# Minibinder mutants against a bacterial GH16 domain-containing protein

Target sequence: MKYLFIPLFFFLFFSCAFENPKELSDNLVWEDNFKGSSLDTNFWNIYVGNGCPELCGFGNHELQYYKSDSSNLVVKNGHLIITALYDSISKLFSSAKITTNHKIDFKNGYLEVVAKLPNAVGTWPAIWLLPSLDRNLNWPLDGEIDIMENVGYDSCKILGTIHTKAYNHTINTQKSDSIVISTAHQDFHTYSLNWTDSILEWYVDFNLYNSLKRKSTDREEQWPFNKPFHLIINQAVGGDWGGRKGVDTTSFPQSLIIKRVKLYNKKPY

Starting binder: MYGMGPKSAAKFAVEVFVEIVRKEHPDFSDEKVNQLVEEHAEELLEFLQLNGYDVDEEILQEAIEKVRKQ

Structure prediction before any mutation:
Amino acid sequence: MKYLFIPLFFFLFFSCAFENPKELSDNLVWEDNFKGSSLDTNFWNIYVGNGCPELCGFGNHELQYYKSDSSNLVVKNGHLIITALYDSISKLFSSAKITTNHKIDFKNGYLEVVAKLPNAVGTWPAIWLLPSLDRNLNWPLDGEIDIMENVGYDSCKILGTIHTKAYNHTINTQKSDSIVISTAHQDFHTYSLNWTDSILEWYVDFNLYNSLKRKSTDREEQWPFNKPFHLIINQAVGGDWGGRKGVDTTSFPQSLIIKRVKLYNKKPY
Amino acid sequence: MYGMGPKSAAKFAVEVFVEIVRKEHPDFSDEKVNQLVEEHAEELLEFLQLNGYDVDEEILQEAIEKVRKQ
Repeated sequence: MKYLFIPLFFFLFFSCAFENPKELSDNLVWEDNFKGSSLDTNFWNIYVGNGCPELCGFGNHELQYYKSDSSNLVVKNGHLIITALYDSISKLFSSAKITTNHKIDFKNGYLEVVAKLPNAVGTWPAIWLLPSLDRNLNWPLDGEIDIMENVGYDSCKILGTIHTKAYNHTINTQKSDSIVISTAHQDFHTYSLNWTDSILEWYVDFNLYNSLKRKSTDREEQWPFNKPFHLIINQAVGGDWGGRKGVDTTSFPQSLIIKRVKLYNKKPY
Repeated sequence: MYGMGPKSAAKFAVEVFVEIVRKEHPDFSDEKVNQLVEEHAEELLEFLQLNGYDVDEEILQEAIEKVRKQ
């Protein structure tokens, strides 16, 4: 009797939450559900390289060379698949990185990405934002928002982070928090950011795990999030952070799989 | 995550140190500020290396000189 009433009562309350709040279609700005046969280049740029000569390894000693090859980057069966590969003959890693820079740029909004993460020591998948500039990036003053970062040696831990001039990893002052998702590499999960003039909020599966409020005393050095940003999705390999416990080459290839991206001009529920 | 090369990271770390010193001690001369930078140079170098930057004494001294001339 006790367990029967508890499930029924729980279902009635969670029926509204389980159905999720109705999405306000007027707020949807952009989506990609990867239904086509190829990556939509109206939305996405494909990055090729390893940051050299300007910033080899992107300043992090990252090991991958980003490529446009179908072995690293493919749209198939309603999914975007980013595959990190190890070539045992050359001893080189390849992967993929895509951006919406100068195609889908936004200031404020709610961004939602449904993803399934790789699971190997040495992987470093990311869903993150950089400013959309007509000049060279002045990092970290111009700002960075990391919606999801994960390192394969800690495969269930999801991090949400900002980098600014005041708060960055170069001087170990970045603002970050984390949540444990035990099925991050087994199932699709929803990674999202709510961004307003005064608030950043990070969610996994609609659960808030990090938030930052703009203070009235904040300047550009603390809060540079007052201009357009763009989305970046990549799978890095190794680096100072992602490779801190080495890279298990025997566990490659590894895939970051994206099911859907949605951008709303405000939080839709 | 984005980052910096070793020369940019060294210059950035020195600039931040100088900004903190000048904010806390607006009465210090440029000579006194420069003296404090040199006194803490080994600590700045260790901090940068612990954060993964390929900075050596030559790169750090170049950064110190560049910031001093600003």

All structures and binding effects here are predictions from modelled interfaces, not measurements.

## Helix 1 and the N-terminal loop

Our model suggests that E19F hinders recognition of the target. In the starting design, E19 on binder helix 1 forms a salt bridge with target K165. Phenylalanine has no charge to pair with that lysine, which may explain the setback, although the mutant has no reliable pose to inspect. The starting design remains the current lead.

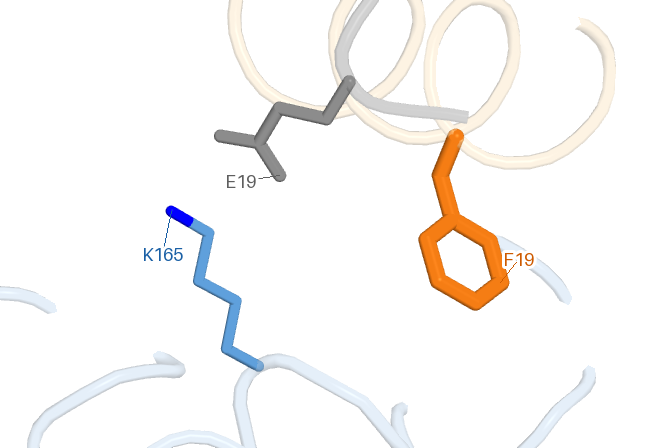
E19F near target K165, with the old side chain in gray, the new one in orange and the target in blue. Here and below, any dashes link polar atoms that lie close in one sampled model; the text counts only contacts that most of the models share.

For M1S with M4I, both in the binder's N-terminal loop, the binding outlook is likely negative. M1 packs against target W124, H163 and H169 while its backbone hydrogen-bonds to N60 and E149. Binder M4 rests on target W139 and P140. Serine offers much less packing surface than methionine, but the model cannot place this mutant with confidence, and the pair does not tell us which mutation is responsible.

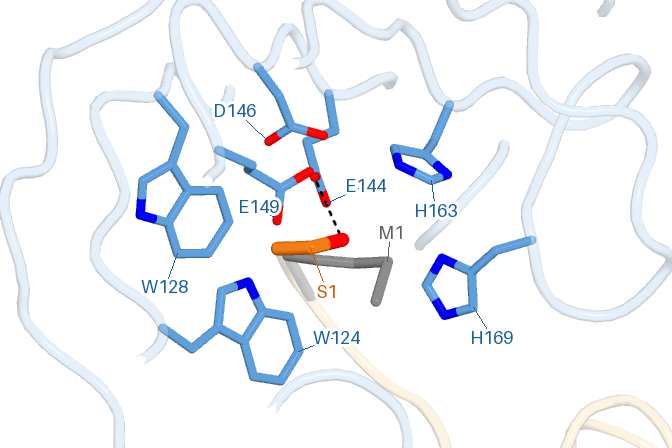
M1S, with target residues including W124, E149, H163 and H169.

In the G5Q variant, predicted recognition of the target is poorer. Binder G5 only grazes target L55, and no dependable pose emerges with glutamine. The loop may need glycine's small size or backbone freedom, though the contacts cannot settle this.

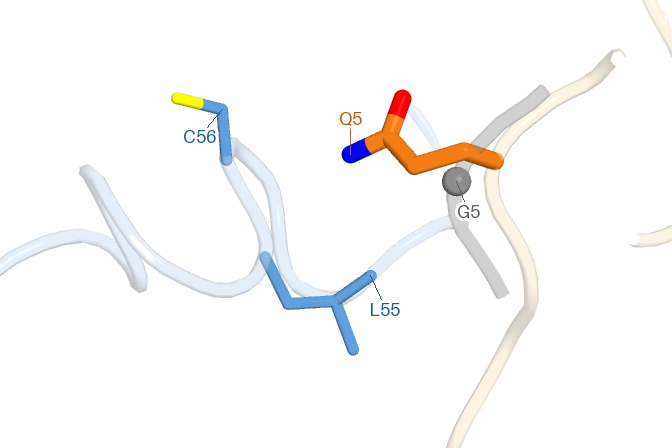
G5Q beside target L55 and C56.

According to the prediction, M4I alone makes the binder worse at holding the target. The placement is again uncertain. Isoleucine is hydrophobic like methionine, but it branches next to the backbone and may fit less easily against target W139 and P140. Since this mutation is unfavorable by itself, the earlier pair gives no verdict on M1S.

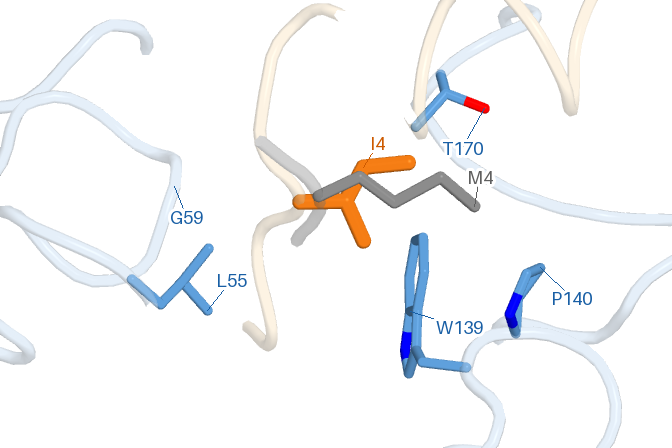
M4I, with target residues including W139 and P140.

Our model suggests that M1Y greatly enhances recognition of the target. Tyrosine keeps the backbone hydrogen bonds to target N60 and E149 and the packing on W124, H163 and H169, and it adds packing on N60 and W241. Its broad ring probably fills this aromatic-rich site more fully than methionine does. Elsewhere, binder N51 gains a hydrogen bond to target N172, and binder M4 loses touch with target P140. The M1Y mutant becomes the current lead.

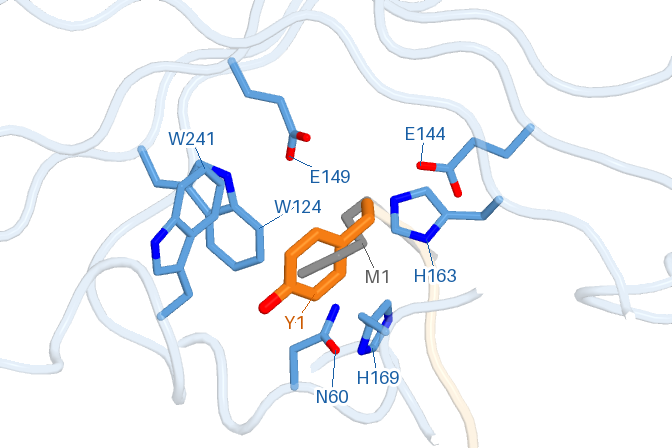
M1Y among target residues including N60, W124, H163, H169 and W241.

## The helix face at target K165

The binding outlook for F12L is likely negative. F12, on binder helix 1, spreads across target P140, K165, N168, T170 and I171. The smaller leucine keeps P140, K165 and T170 but misses N168 and I171, and the bond from binder N51 to target N172 disappears. A new salt bridge from binder E15 to target K165 apparently does not make up for these losses in this background.

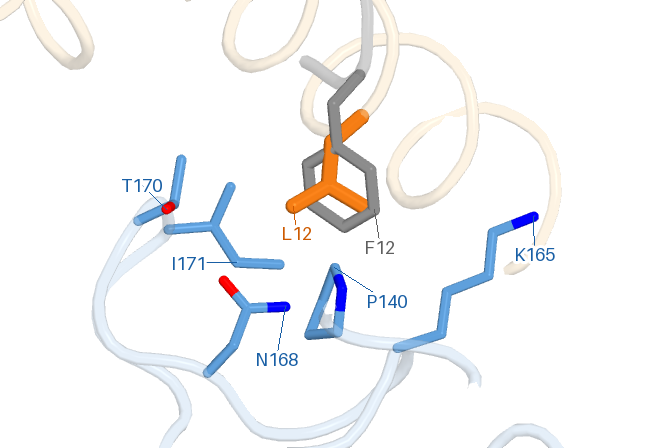
F12L with target P140, K165, N168, T170 and I171.

In the E19Q variant, predicted recognition is far poorer. Glutamine is close to glutamate in shape but neutral, and the salt bridge to target K165 gives way to no lasting contact. Binder M4 regains target P140, while binder N51 loses target N172. Together with E19F, this suggests that the negative charge matters at this stage, so the current lead keeps E19.

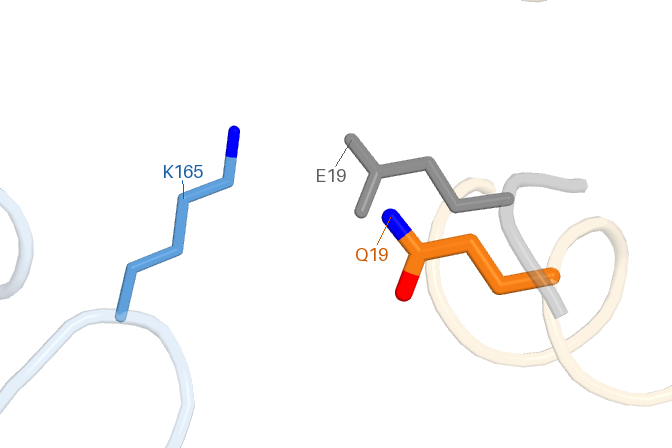
E19Q near target K165.

## The loop tyrosines and the surface around target T170

According to the prediction, Y2F with D54N makes the binder much worse at holding the target. Binder Y2 packs on target L55, W128, L137 and W139, with backbone hydrogen bonds to E144 and H169. D54, in the loop after binder helix 2, hydrogen-bonds to target H61. The pair removes a hydroxyl and a negative charge, and without a trustworthy pose the damage cannot be traced to particular contacts.

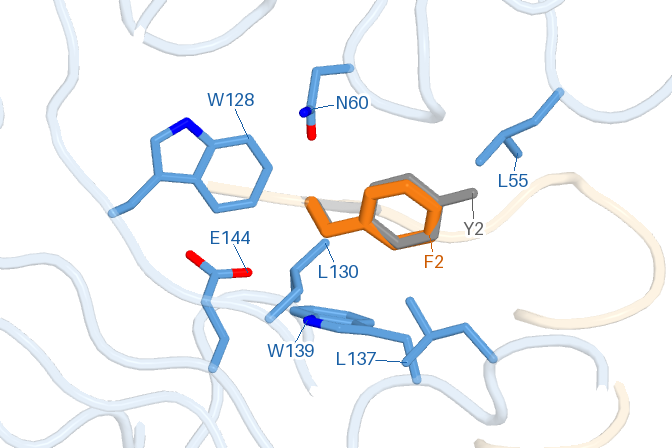
Y2F from the double mutant, with target residues including L55, W128, L137 and W139.

Our model suggests that Y2F alone hinders recognition of the target. Phenylalanine preserves the same packing and backbone bonds, and binder M4 even recovers target P140, so the contacts do not explain why the hydroxyl is preferred. The drop is smaller than for the pair, hinting that D54N adds a cost of its own.

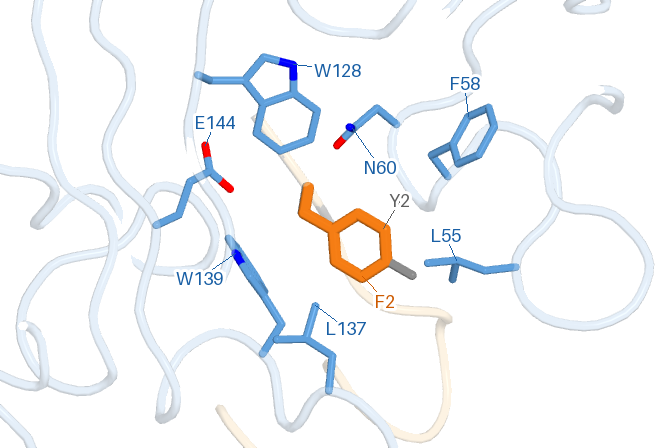
Y2F as a single mutation, with target residues including L55, W128, W139 and E144.

For A9N, the binding outlook is likely very negative. A9, on binder helix 1, makes only glancing contact with target T170, and the mutant yields no credible pose. Asparagine is larger, more polar and less suited to helices than alanine, so crowding or a disturbed helix are both plausible causes.

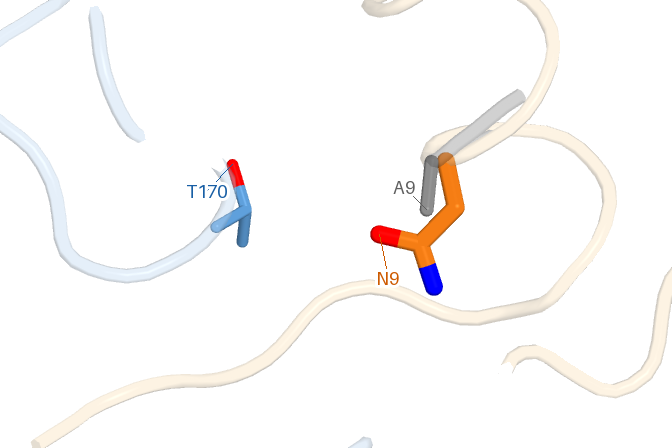
A9N beside target T170.

In the Y53F variant, predicted recognition is far poorer. Y53, in the loop after binder helix 2, both packs on target T170 and hydrogen-bonds to it. Phenylalanine keeps only the packing. Binder N51 also loses its bond to target N172, although binder M4 regains target P140. The hydroxyl probably helps fix this part of the binder against the target, and Y53 stays.

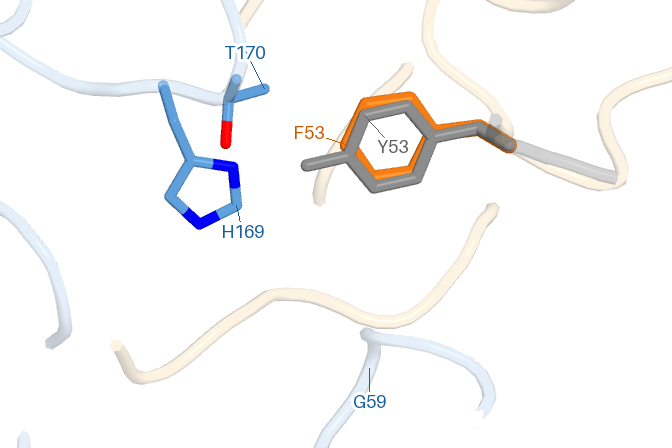
Y53F with target G59, H169 and T170.

## The helices and their flanking loops

According to the prediction, F12L with F47L makes the binder better at holding the target. L12 packs on target P140, N168 and T170, giving up K165 and I171. On binder helix 2, L47 keeps the contact with target I171, and L44 joins it. Binder E15 forms a salt bridge with target K165 as binder E19 loses its own, and binder N51 gains a hydrogen bond to the backbone of target H169. Binder Y2 loses its backbone bond to target H169, and binder M4 loses a contact with target T170.

F12L alone is unfavorable, so the gain depends on F47L, which is untested without it. Perhaps replacing both rings lets the helices settle differently around target I171. The double mutant, still carrying M1Y, becomes the current lead.

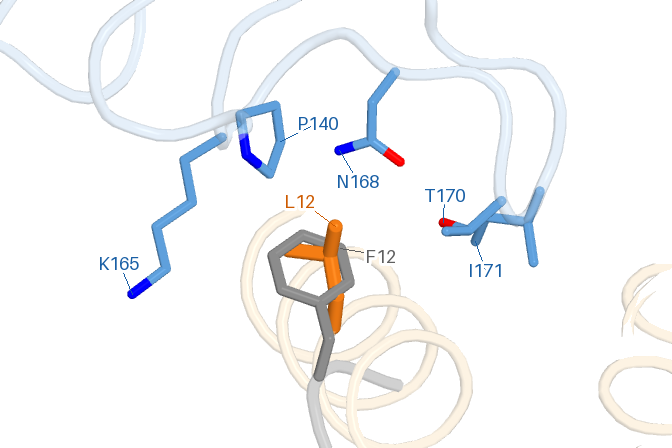
F12L from the double mutant, with target P140, K165, N168, T170 and I171.

Our model suggests that M4L has little effect on recognition of the target. Leucine packs on target W139 just as methionine does. It branches farther from the backbone than isoleucine, which may be why it is tolerated. The current lead keeps M4.

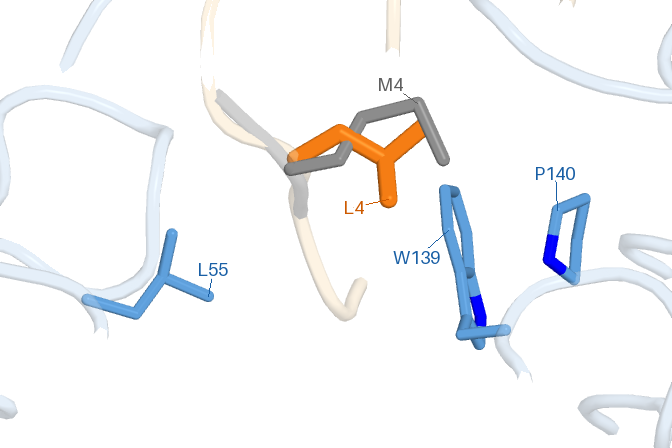
M4L with target L55, W139 and P140.

The binding outlook for L12E is likely negative. Glutamate retains packing on target P140 and T170, adds packing and a salt bridge with K165, and hydrogen-bonds to N168. The new polar contacts may not repay the cost of partly burying a charge, especially with binder E15 already paired to that lysine.

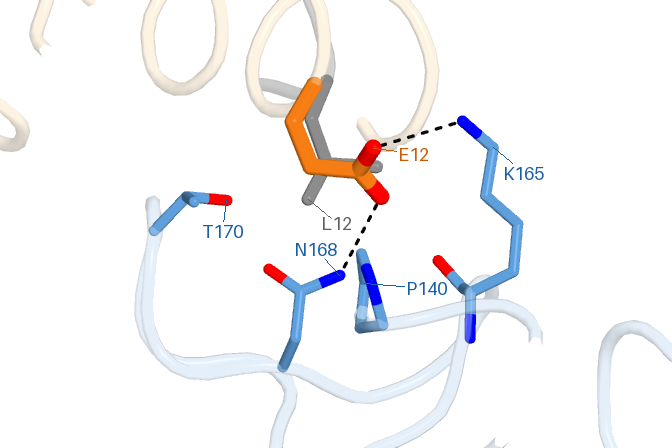
L12E with target P140, K165, N168 and T170.

In the G52A variant, predicted recognition is better. G52, just after binder helix 2, merely brushes target H61 and D240, whereas alanine packs on D240. The methyl group may fill a small gap and steady the loop. Binder Y2 recovers its backbone bond to target H169, and binder V16 packs on target K165.

These gains seem to outweigh several costs. Binder L12, L44 and N51 lose their contacts with target N168, I171 and the H169 backbone, respectively, and binder E19 now lies near the like-charged target E221. G52A is carried into the current lead.

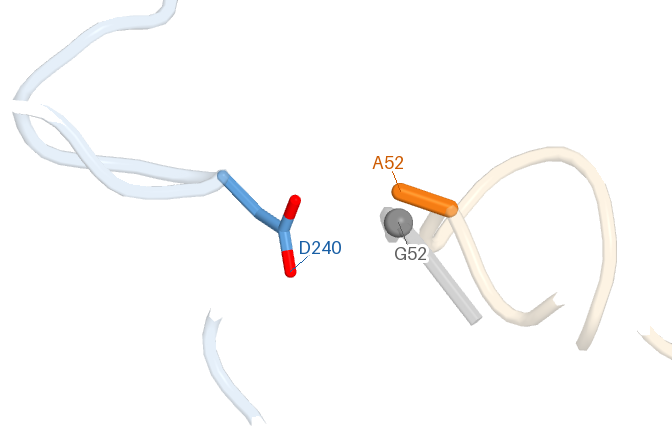
G52A beside target D240.

According to the prediction, M4F makes the binder much worse at holding the target. The ring reaches target P140 as well as W139, but binder Y2 loses its packing on target W128. The extra bulk at position 4 probably disturbs this neighboring anchor, and M4 stays.

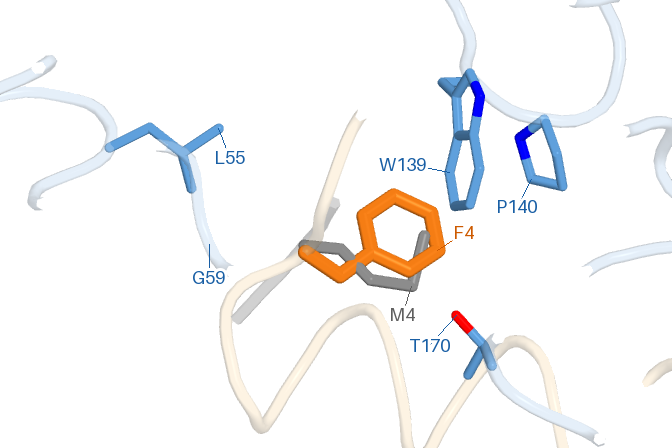
M4F, with target residues including L55, W139 and P140.

## What the target wants from a binder

The best design overall carries M1Y, F12L, F47L and G52A. It has a confidently modelled interface and is predicted to bind far better than the starting design.

Final binder: YYGMGPKSAAKLAVEVFVEIVRKEHPDFSDEKVNQLVEEHAEELLELLQLNAYDVDEEILQEAIEKVRKQ

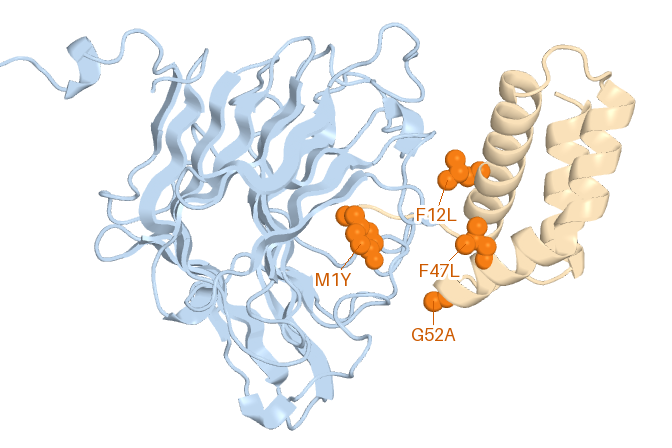
The whole final complex, with the target in pale blue, the binder in pale orange and the side chains that differ from the start as orange spheres.

The predictions favor an N-terminal loop with tyrosines at binder positions 1 and 2, packed among the target's tryptophans and histidines. Backbone hydrogen bonds from these tyrosines reach target N60, E149, E144 and H169, and binder G3 pairs with the backbone of target F58. Binder position 4 suits methionine or leucine against target W139, while positions 5 and 9 fare better with their original glycine and alanine.

On the binder's helices, the predictions favor leucines at 12 and 47 together, covering target P140, T170 and I171, and an acidic partner for target K165, supplied first by E19 and finally by E15. Just beyond, the favored arrangement has binder N51 hydrogen-bonding to target T170 and N172, a small alanine at 52 against target D240, and the hydroxyl of binder Y53 bonded to target T170.

The modelled results argue against removing the hydroxyl from binder Y2 or Y53, placing isoleucine or phenylalanine at 4, putting glutamate at 12, or neutralizing E19 while it is the partner of target K165.